# Recognition of YybR by an antibody Fv

The target was YybR, a putative helix-turn-helix transcriptional regulator from Bacteroidota, possibly represented here by a single domain.

Target sequence: MKTEGLAAENKICPLEIAVNSISGKWKVPIVWQINEGKKRPSEFLKGIGKVDRRVLNKQLSEMIEDGILTKKSFNELPPRVEYSLTEIGEKLVEILWQLNDWGKLLIPEKE

Starting Fv: VH: EVQLVESGGGLVQPGGSLRLSCAASEFISSSKYMSWVRQAPGKGLEWVSVIAGESYIKYADSVKGRFTISRDSSKNTLYLQMNSLRAEDTAVYYCARILFQQGLAYWGQGTLVTVSS VL: DIQMTQPPSPLFASVGDRVTITCRASQSVYDDLAWYQQKPGKAPKLLIYKADTLESGVPSRFSGSGSETEFTLTISSLQPDDFATYYCQQYFNHPFTFGQGTKVEIK

Here is the predicted structure of the unmutated complex.
Amino acid sequence: MKTEGLAAENKICPLEIAVNSISGKWKVPIVWQINEGKKRPSEFLKGIGKVDRRVLNKQLSEMIEDGILTKKSFNELPPRVEYSLTEIGEKLVEILWQLNDWGKLLIPEKE
Amino acid sequence: EVQLVESGGGLVQPGGSLRLSCAASEFISSSKYMSWVRQAPGKGLEWVSVIAGESYIKYADSVKGRFTISRDSSKNTLYLQMNSLRAEDTAVYYCARILFQQGLAYWGQGTLVTVSS
Amino acid sequence: DIQMTQPPSPLFASVGDRVTITCRASQSVYDDLAWYQQKPGKAPKLLIYKADTLESGVPSRFSGSGSETEFTLTISSLQPDDFATYYCQQYFNHPFTFGQGTKVEIK
Repeated sequence: MKTEGLAAENKICPLEIAVNSISGKWKVPIVWQINEGKKRPSEFLKGIGKVDRRVLNKQLSEMIEDGILTKKSFNELPPRVEYSLTEIGEKLVEILWQLNDWGKLLIPEKE
Repeated sequence: EVQLVESGGGLVQPGGSLRLSCAASEFISSSKYMSWVRQAPGKGLEWVSVIAGESYIKYADSVKGRFTISRDSSKNTLYLQMNSLRAEDTAVYYCARILFQQGLAYWGQGTLVTVSS
Repeated sequence: DIQMTQPPSPLFASVGDRVTITCRASQSVYDDLAWYQQKPGKAPKLLIYKADTLESGVPSRFSGSGSETEFTLTISSLQPDDFATYYCQQYFNHPFTFGQGTKVEIK
């Protein structure tokens, strides 16, 4: 449902795919948390602040579907799950450092 | 939590070369934002270089063209190749990790480089 | 390059004093400002980042304030362990420049 209209209008647009893959209020913050060493959803919640668990889980699932994250489930009770960056996710982090530098140029200059 | 250990410092003549190493206790993937910072004896801190990934690399003007930062993920090691060394390069060289919006969060103990005839 | 200026060193103080160290940037660095403590023969230690956020494990007597071009590190009640050199650093733009340092010495 969420990708309706994109493929139907155009051929593949890698730039549009890239922008959409990080759209969502929490995706970039989650990626930074994982890059800093956090692995579990409870840790992401502490780092990001108040976010609905359902929204968090949906955005984690979207990033797995996009190949940015991988999920590992441990055979415990209750089950423990950990997230980590894929090779594609590692490259995204490199790009995010550059994007952050570009974003600094968009901040209004003070006089 | 993260431990960084520099090595490779020593005495070298002007015009010489040295390669510094920084071993990390945790895996240094290509996405980790790493830095070299130096401190001349009795002086303040000076940023030298940063690396994140393959193409996000920056140098201080004072070392540009002479120093090369790199990493070897298979050895979990950050490097600083220093060529055409000058007396002004005499310093303790620190390896450090930059965290997003937190500056230089983790530091090694440093390695001394002395450039003298 | 963004120049970071700290007042001339040393700063003399006694145990129990409230100590303030200022840092001025030549242009706005917003809140991308860190404070480091360094003791002789040791690596610097991060105290404060984002101008006012205390690093984990740092005693609560340390605090930071300011934004844009003017920043302050405050030690509310100086302890013997706090005699050291303190550096501010901007990490807004490369090169990430440091102030020249302020050495806090016993009066």

The site was largely helical, comprising target Trp32, Asn35 and Glu36 and a stretch from Leu85 to Pro108. Antibody residues are marked HC (heavy chain) or LC (light chain) and numbered sequentially along each chain; unmarked residues belong to the target. All structures were predicted, and every outcome was inferred from them without measurement. Each design was built from, and compared with, the best so far, called the working design.

1. Mutating HC Ser29 to Thr, Ser31 to Phe, Tyr56 to Ser and Arg97 to Lys probably made a far worse binder. No reliable pose emerged. HC Ser31 had hydrogen-bonded to Asn35 and Glu90, which Phe cannot do through its side chain, and Ser could hardly replace the HC Tyr56 ring against Trp97, Gln98 and Asp101. Either loss may have mattered.

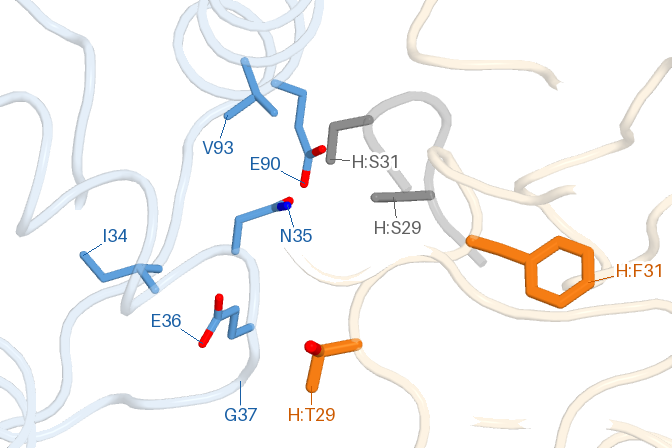
HC Ser31 to Phe and Ser29 to Thr, overlaid on the earlier pose near Asn35, Glu90 and Val93, with old side chains gray, new ones orange and target residues blue. Only one of the repeated predictions is pictured each time, with dashes for its possible hydrogen bonds; the text follows the consensus of the predictions, so the two can differ.

2. With HC Ser29 to Thr, Glu54 to Lys and Arg97 to Gly, the predicted interface was about as good as the working design's. HC Thr29 bonded to Asn35 instead of Glu90, while HC residues 32 and 97 lost their bonds to Asn35. HC residue 54 held Glu94 through its backbone, which may explain why charge reversal was tolerated.

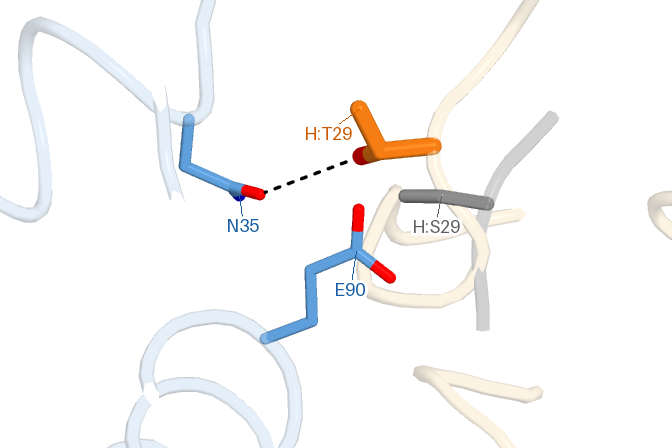
HC Ser29 to Thr beside Asn35 and Glu90.

3. The design with HC Tyr33 to Trp was predicted to be a weaker hit. The tyrosine had packed against Trp97, whereas the mutant could not be placed with confidence. The larger indole may have crowded the target's ring.

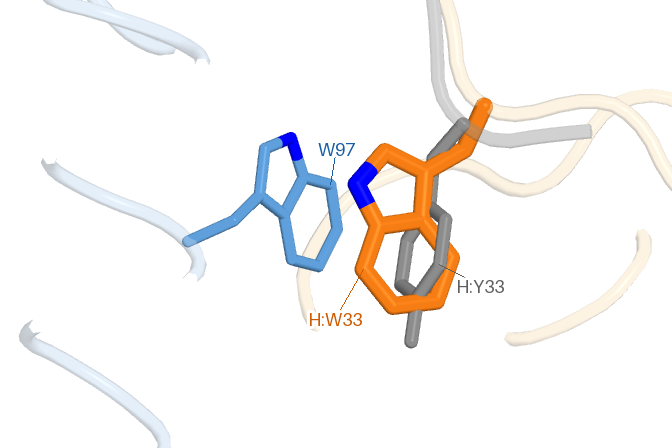
HC Tyr33 to Trp beside Trp97.

4. Mutating HC Phe100 to Tyr was probably neutral. The ring still lay against Trp32 and Trp97, adding packing and a hydrogen bond at Asn100 and a backbone bond to Glu36. Burying a hydroxyl costs hydration, which may have offset these gains.

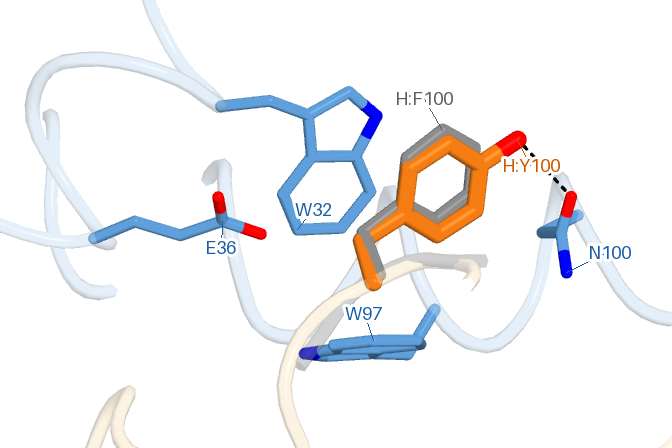
HC Phe100 to Tyr among Trp32, Glu36, Trp97 and Asn100.

5. HC Ser55 to Gln likely left the interface as good as before. A hydrogen bond to Gln98 gave way to a backbone bond to Glu94, and HC Lys32 released Asn35. The starting Fv remained the working design.

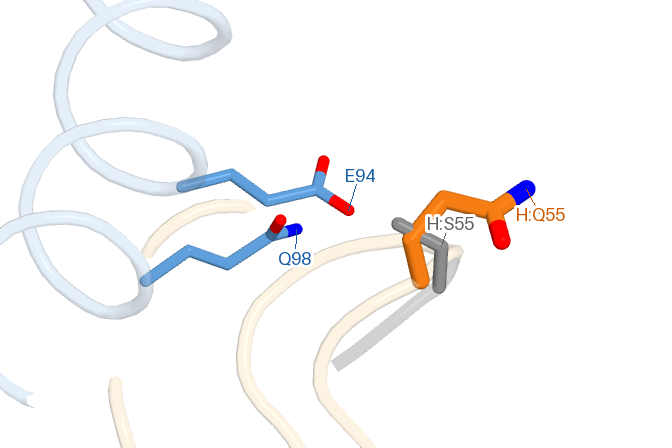
HC Ser55 to Gln near Glu94 and Gln98.

6. Combining HC Ala52 to Pro, Gly53 to Glu and Leu99 to Phe with LC Phe92 to Ile gave a weaker predicted hit. Its pose was uncertain. The new glutamate might have repelled Glu94, and isoleucine removed a ring that had rested on Lys104 and Ile107, but the effects could not be separated.

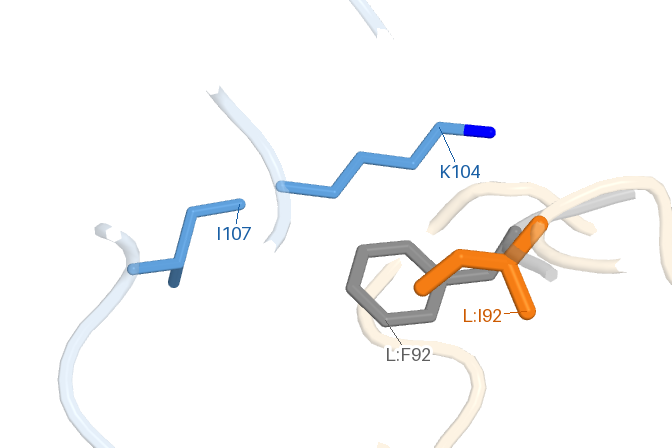
LC Phe92 to Ile beside Lys104 and Ile107.

7. Mutating HC Lys32 to Gln probably made a better binder, which became the working design. Lysine had hydrogen-bonded to Asn35, while glutamine only grazed it. HC Lys58 gained a salt bridge to Asp101, but HC Ser55 and Arg97 lost their bonds to Gln98 and Asn35. These exchanges did not clearly explain the gain.

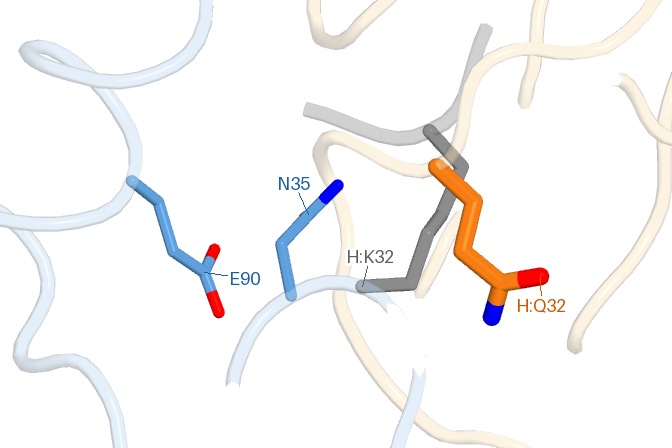
HC Lys32 to Gln near Asn35 and Glu90.

8. With HC Ser29 to Arg, HC Ser31 to Gly and LC Asn93 to Glu, the interface was likely worse. The arginine bonded to Ile34 and Asn35 and paired with Glu90, while LC residue 93 still only brushed Lys104. HC Gly31 made backbone bonds but lost the serine's packing on Glu90 and Val93, and the HC Lys58 salt bridge disappeared. The new polar contacts apparently did not compensate.

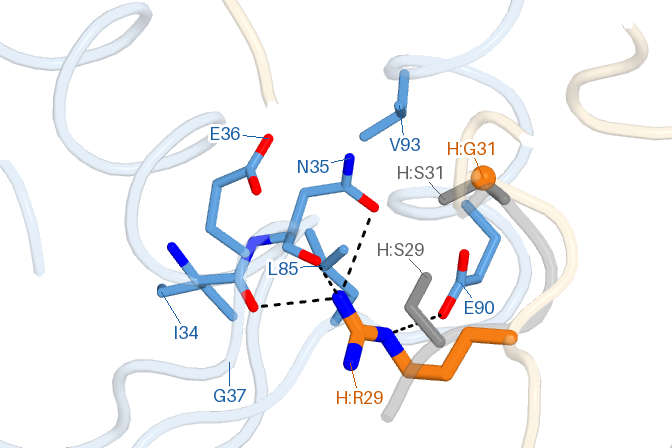
HC Ser31 to Gly and Ser29 to Arg near Ile34, Asn35, Glu90 and Val93.

9. The design with HC Ser30 to Lys, Gln32 to Lys, Ala52 to Asn and Phe100 to Tyr was a far weaker predicted hit. No dependable pose was found. HC Tyr100 had been tolerated alone, so suspicion fell on the reversal at HC residue 32, the added charge near Glu90 or the polar amide beside Trp97.

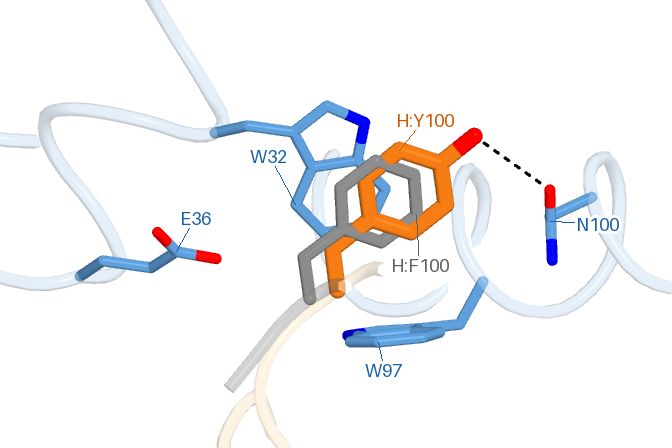
HC Phe100 to Tyr near Trp32, Glu36, Trp97 and Asn100.

10. Mutating HC Gly53 to Arg, Ser55 to Arg and Tyr56 to Leu, with LC Phe92 to Leu, probably made a far worse binder. The binding geometry was unresolved. Although arginine could complement Glu94, these long side chains replaced very small ones, and the leucines removed aromatic faces from Trp97 and Ile107.

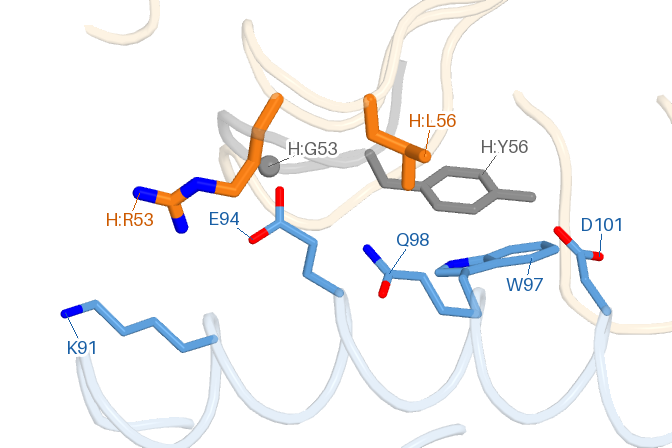
HC Tyr56 to Leu and Gly53 to Arg near Glu94, Trp97, Gln98 and Asp101.

11. With HC Tyr33 to Ala, Ala52 to Val and Ser55 to Thr, the interface was likely far better, and all were carried forward. HC Ala33 still packed on Trp97, HC Val52 packed where alanine had only grazed, and HC Thr55 preserved the bonds to Glu94. HC Ser31 gained a backbone bond to Asn35, and HC Phe100 reached Asn100. Redistributing bulk around Trp97 plausibly allowed a closer fit.

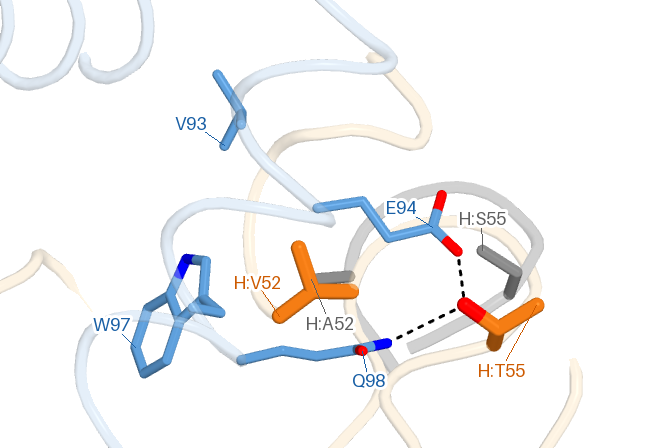
HC Ser55 to Thr and Ala52 to Val beside Val93, Glu94, Trp97 and Gln98.

12. The design with LC Asn93 to Asp was a comparable predicted hit and was not kept. A faint contact with Lys104 became a salt bridge, but the carboxylate also approached Asp101, so attraction and repulsion may have cancelled. Elsewhere, HC Arg97 and Gln101 gained hydrogen bonds while HC Ser29 released Glu90.

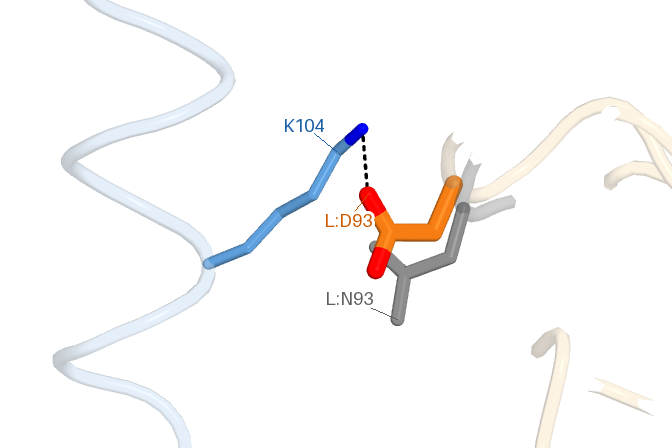
LC Asn93 to Asp beside Lys104.

13. Returning HC Val52 to Ala probably made a worse binder. Both residues packed on Trp97, but valine's branched side chain presumably filled the space better. This isolated reversal supported a role for valine in the gain of design 11.

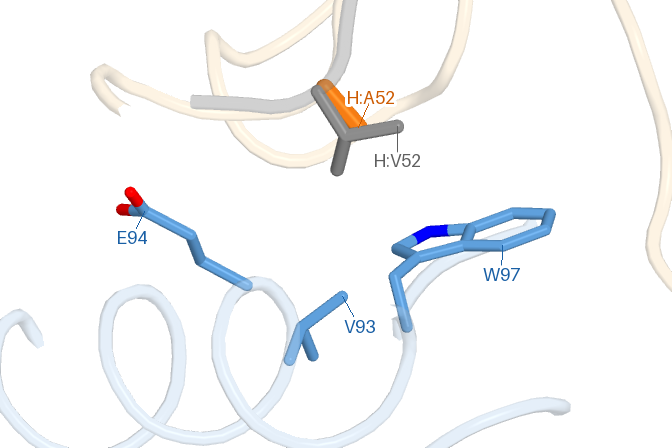
HC Val52 to Ala near Val93, Glu94 and Trp97.

14. With HC Ser31 to Gly, Gly53 to Ala, Thr55 to Val and Tyr56 to Phe, the interface was likely far worse. The model gave no trustworthy pose. The mutations stripped away hydroxyls that had bonded to Asn35, Glu94 and Asp101, possibly leaving those polar groups without partners.

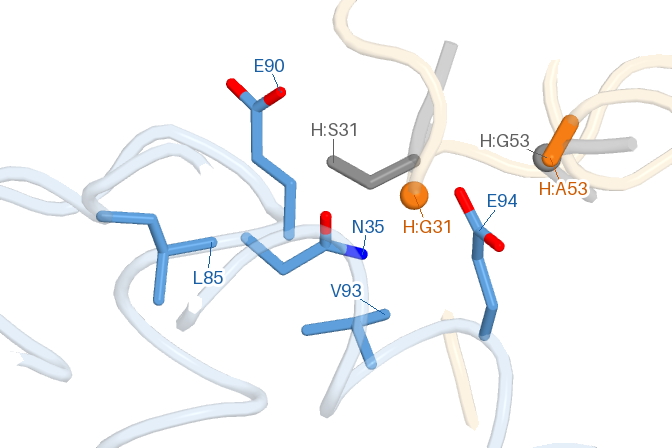
HC Ser31 to Gly and Gly53 to Ala near Asn35, Glu90, Val93 and Glu94.

15. Combining HC Lys58 to His and Ile98 to Val with LC Phe92 to Trp and Phe96 to Trp gave a stronger predicted hit, the new working design. LC Trp92 kept the backbone bond to Lys104 and the packing on Lys104 and Ile107, and LC Trp96 just reached Trp97. The mutated HC residues touched the target only lightly, and HC Ser29 lost its bond to Glu90. Broader rings may have helped, though no mutation was isolated.

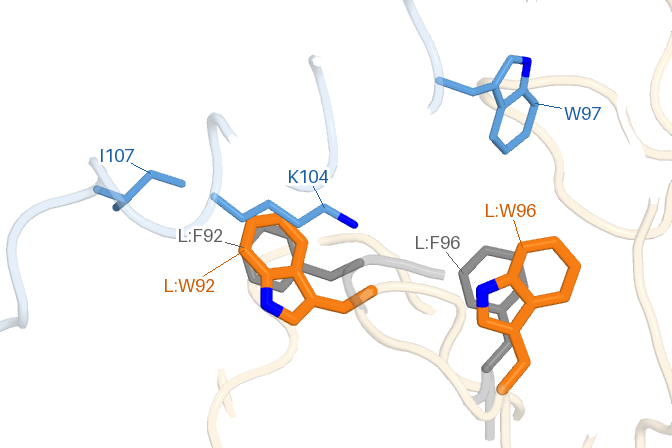
LC Phe92 to Trp and Phe96 to Trp near Trp97, Lys104 and Ile107.

16. Mutating HC Gln101 to Gly was probably neutral and was not adopted. Neither residue contacted the target steadily. HC Phe100 lost its backbone bond to Glu36, perhaps balanced by new bonds from HC Arg97 and Gln102 and closer packing of LC Trp96 on Trp97.

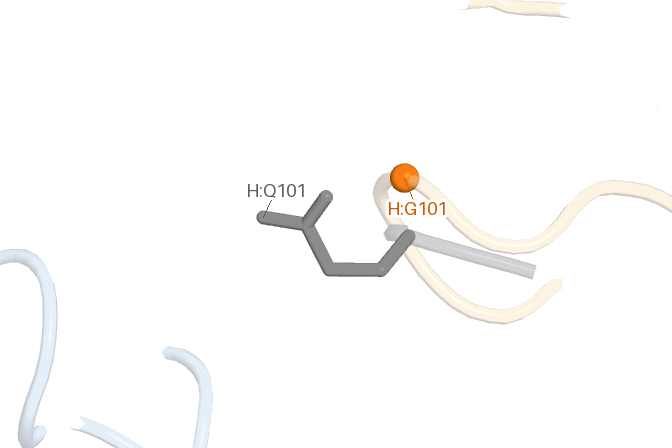
HC Gln101 to Gly, with no target residue close enough to draw.

17. With HC Ser29 to Ile, Glu54 to Arg and Tyr56 to Trp, the interface was likely far worse. HC Arg54 and Trp56 reproduced their predecessors' contacts, while HC Ile29 made no steady contact. However, HC Ser31 lost its side-chain bond to Asn35 and its packing on Val93, and HC Phe100 its bond to Glu36. The added bulk may have shifted the neighbouring loops.

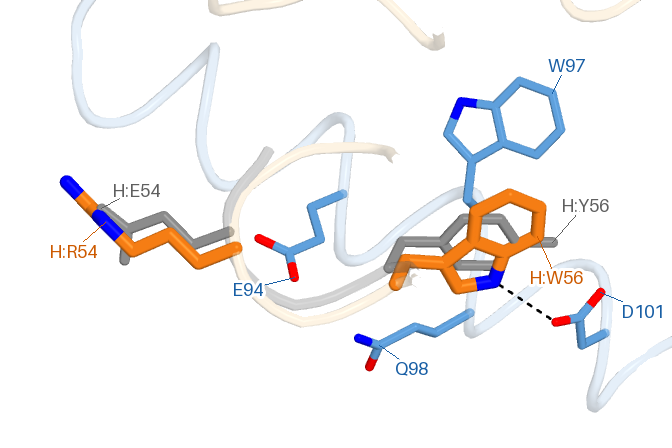
HC Tyr56 to Trp and Glu54 to Arg beside Glu94, Trp97, Gln98 and Asp101.

Design 15 was the best overall, with a confidently modelled interface and far better predicted binding than the start. It carried HC Gln32, Ala33, Val52, Thr55, His58 and Val98, and LC Trp92 and Trp96.

Final Fv: VH: EVQLVESGGGLVQPGGSLRLSCAASEFISSSQAMSWVRQAPGKGLEWVSVIVGETYIHYADSVKGRFTISRDSSKNTLYLQMNSLRAEDTAVYYCARVLFQQGLAYWGQGTLVTVSS VL: DIQMTQPPSPLFASVGDRVTITCRASQSVYDDLAWYQQKPGKAPKLLIYKADTLESGVPSRFSGSGSETEFTLTISSLQPDDFATYYCQQYWNHPWTFGQGTKVEIK

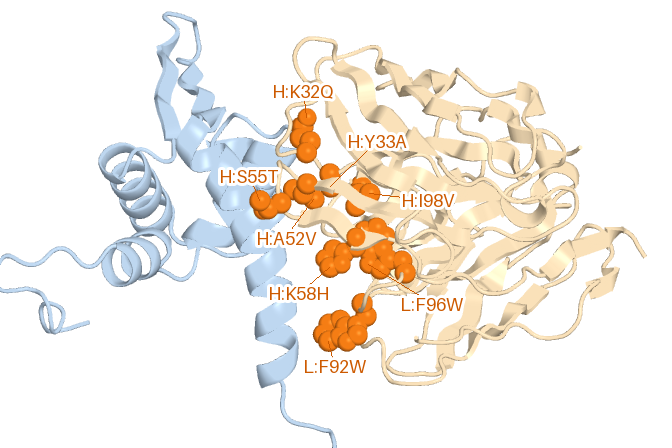
The final complex, with the target pale blue, the binder pale orange and side chains differing from the start as orange spheres.

The predictions favored a fitted nonpolar surround for Trp97: small Ala at HC 33, branched Val at HC 52, and aromatic rings at HC 56 and 100, the latter also covering Trp32. Around it, they favored hydroxyls at HC 31, 55 and 56 for Asn35, Glu94 and Asp101, and Gln over Lys at HC 32. On the flanks, HC Leu99 rested on Glu36, LC Tyr30 on Ile107, and an aromatic LC residue 92 on Lys104 and Ile107.

They disfavored Trp at HC 33. Every design replacing HC Ser31, Gly53 or Tyr56 also fared worse, although always alongside other mutations. Extra salt bridges and hydrogen bonds did not reliably improve predicted binding, and the largest gain accompanied repacking around Trp97.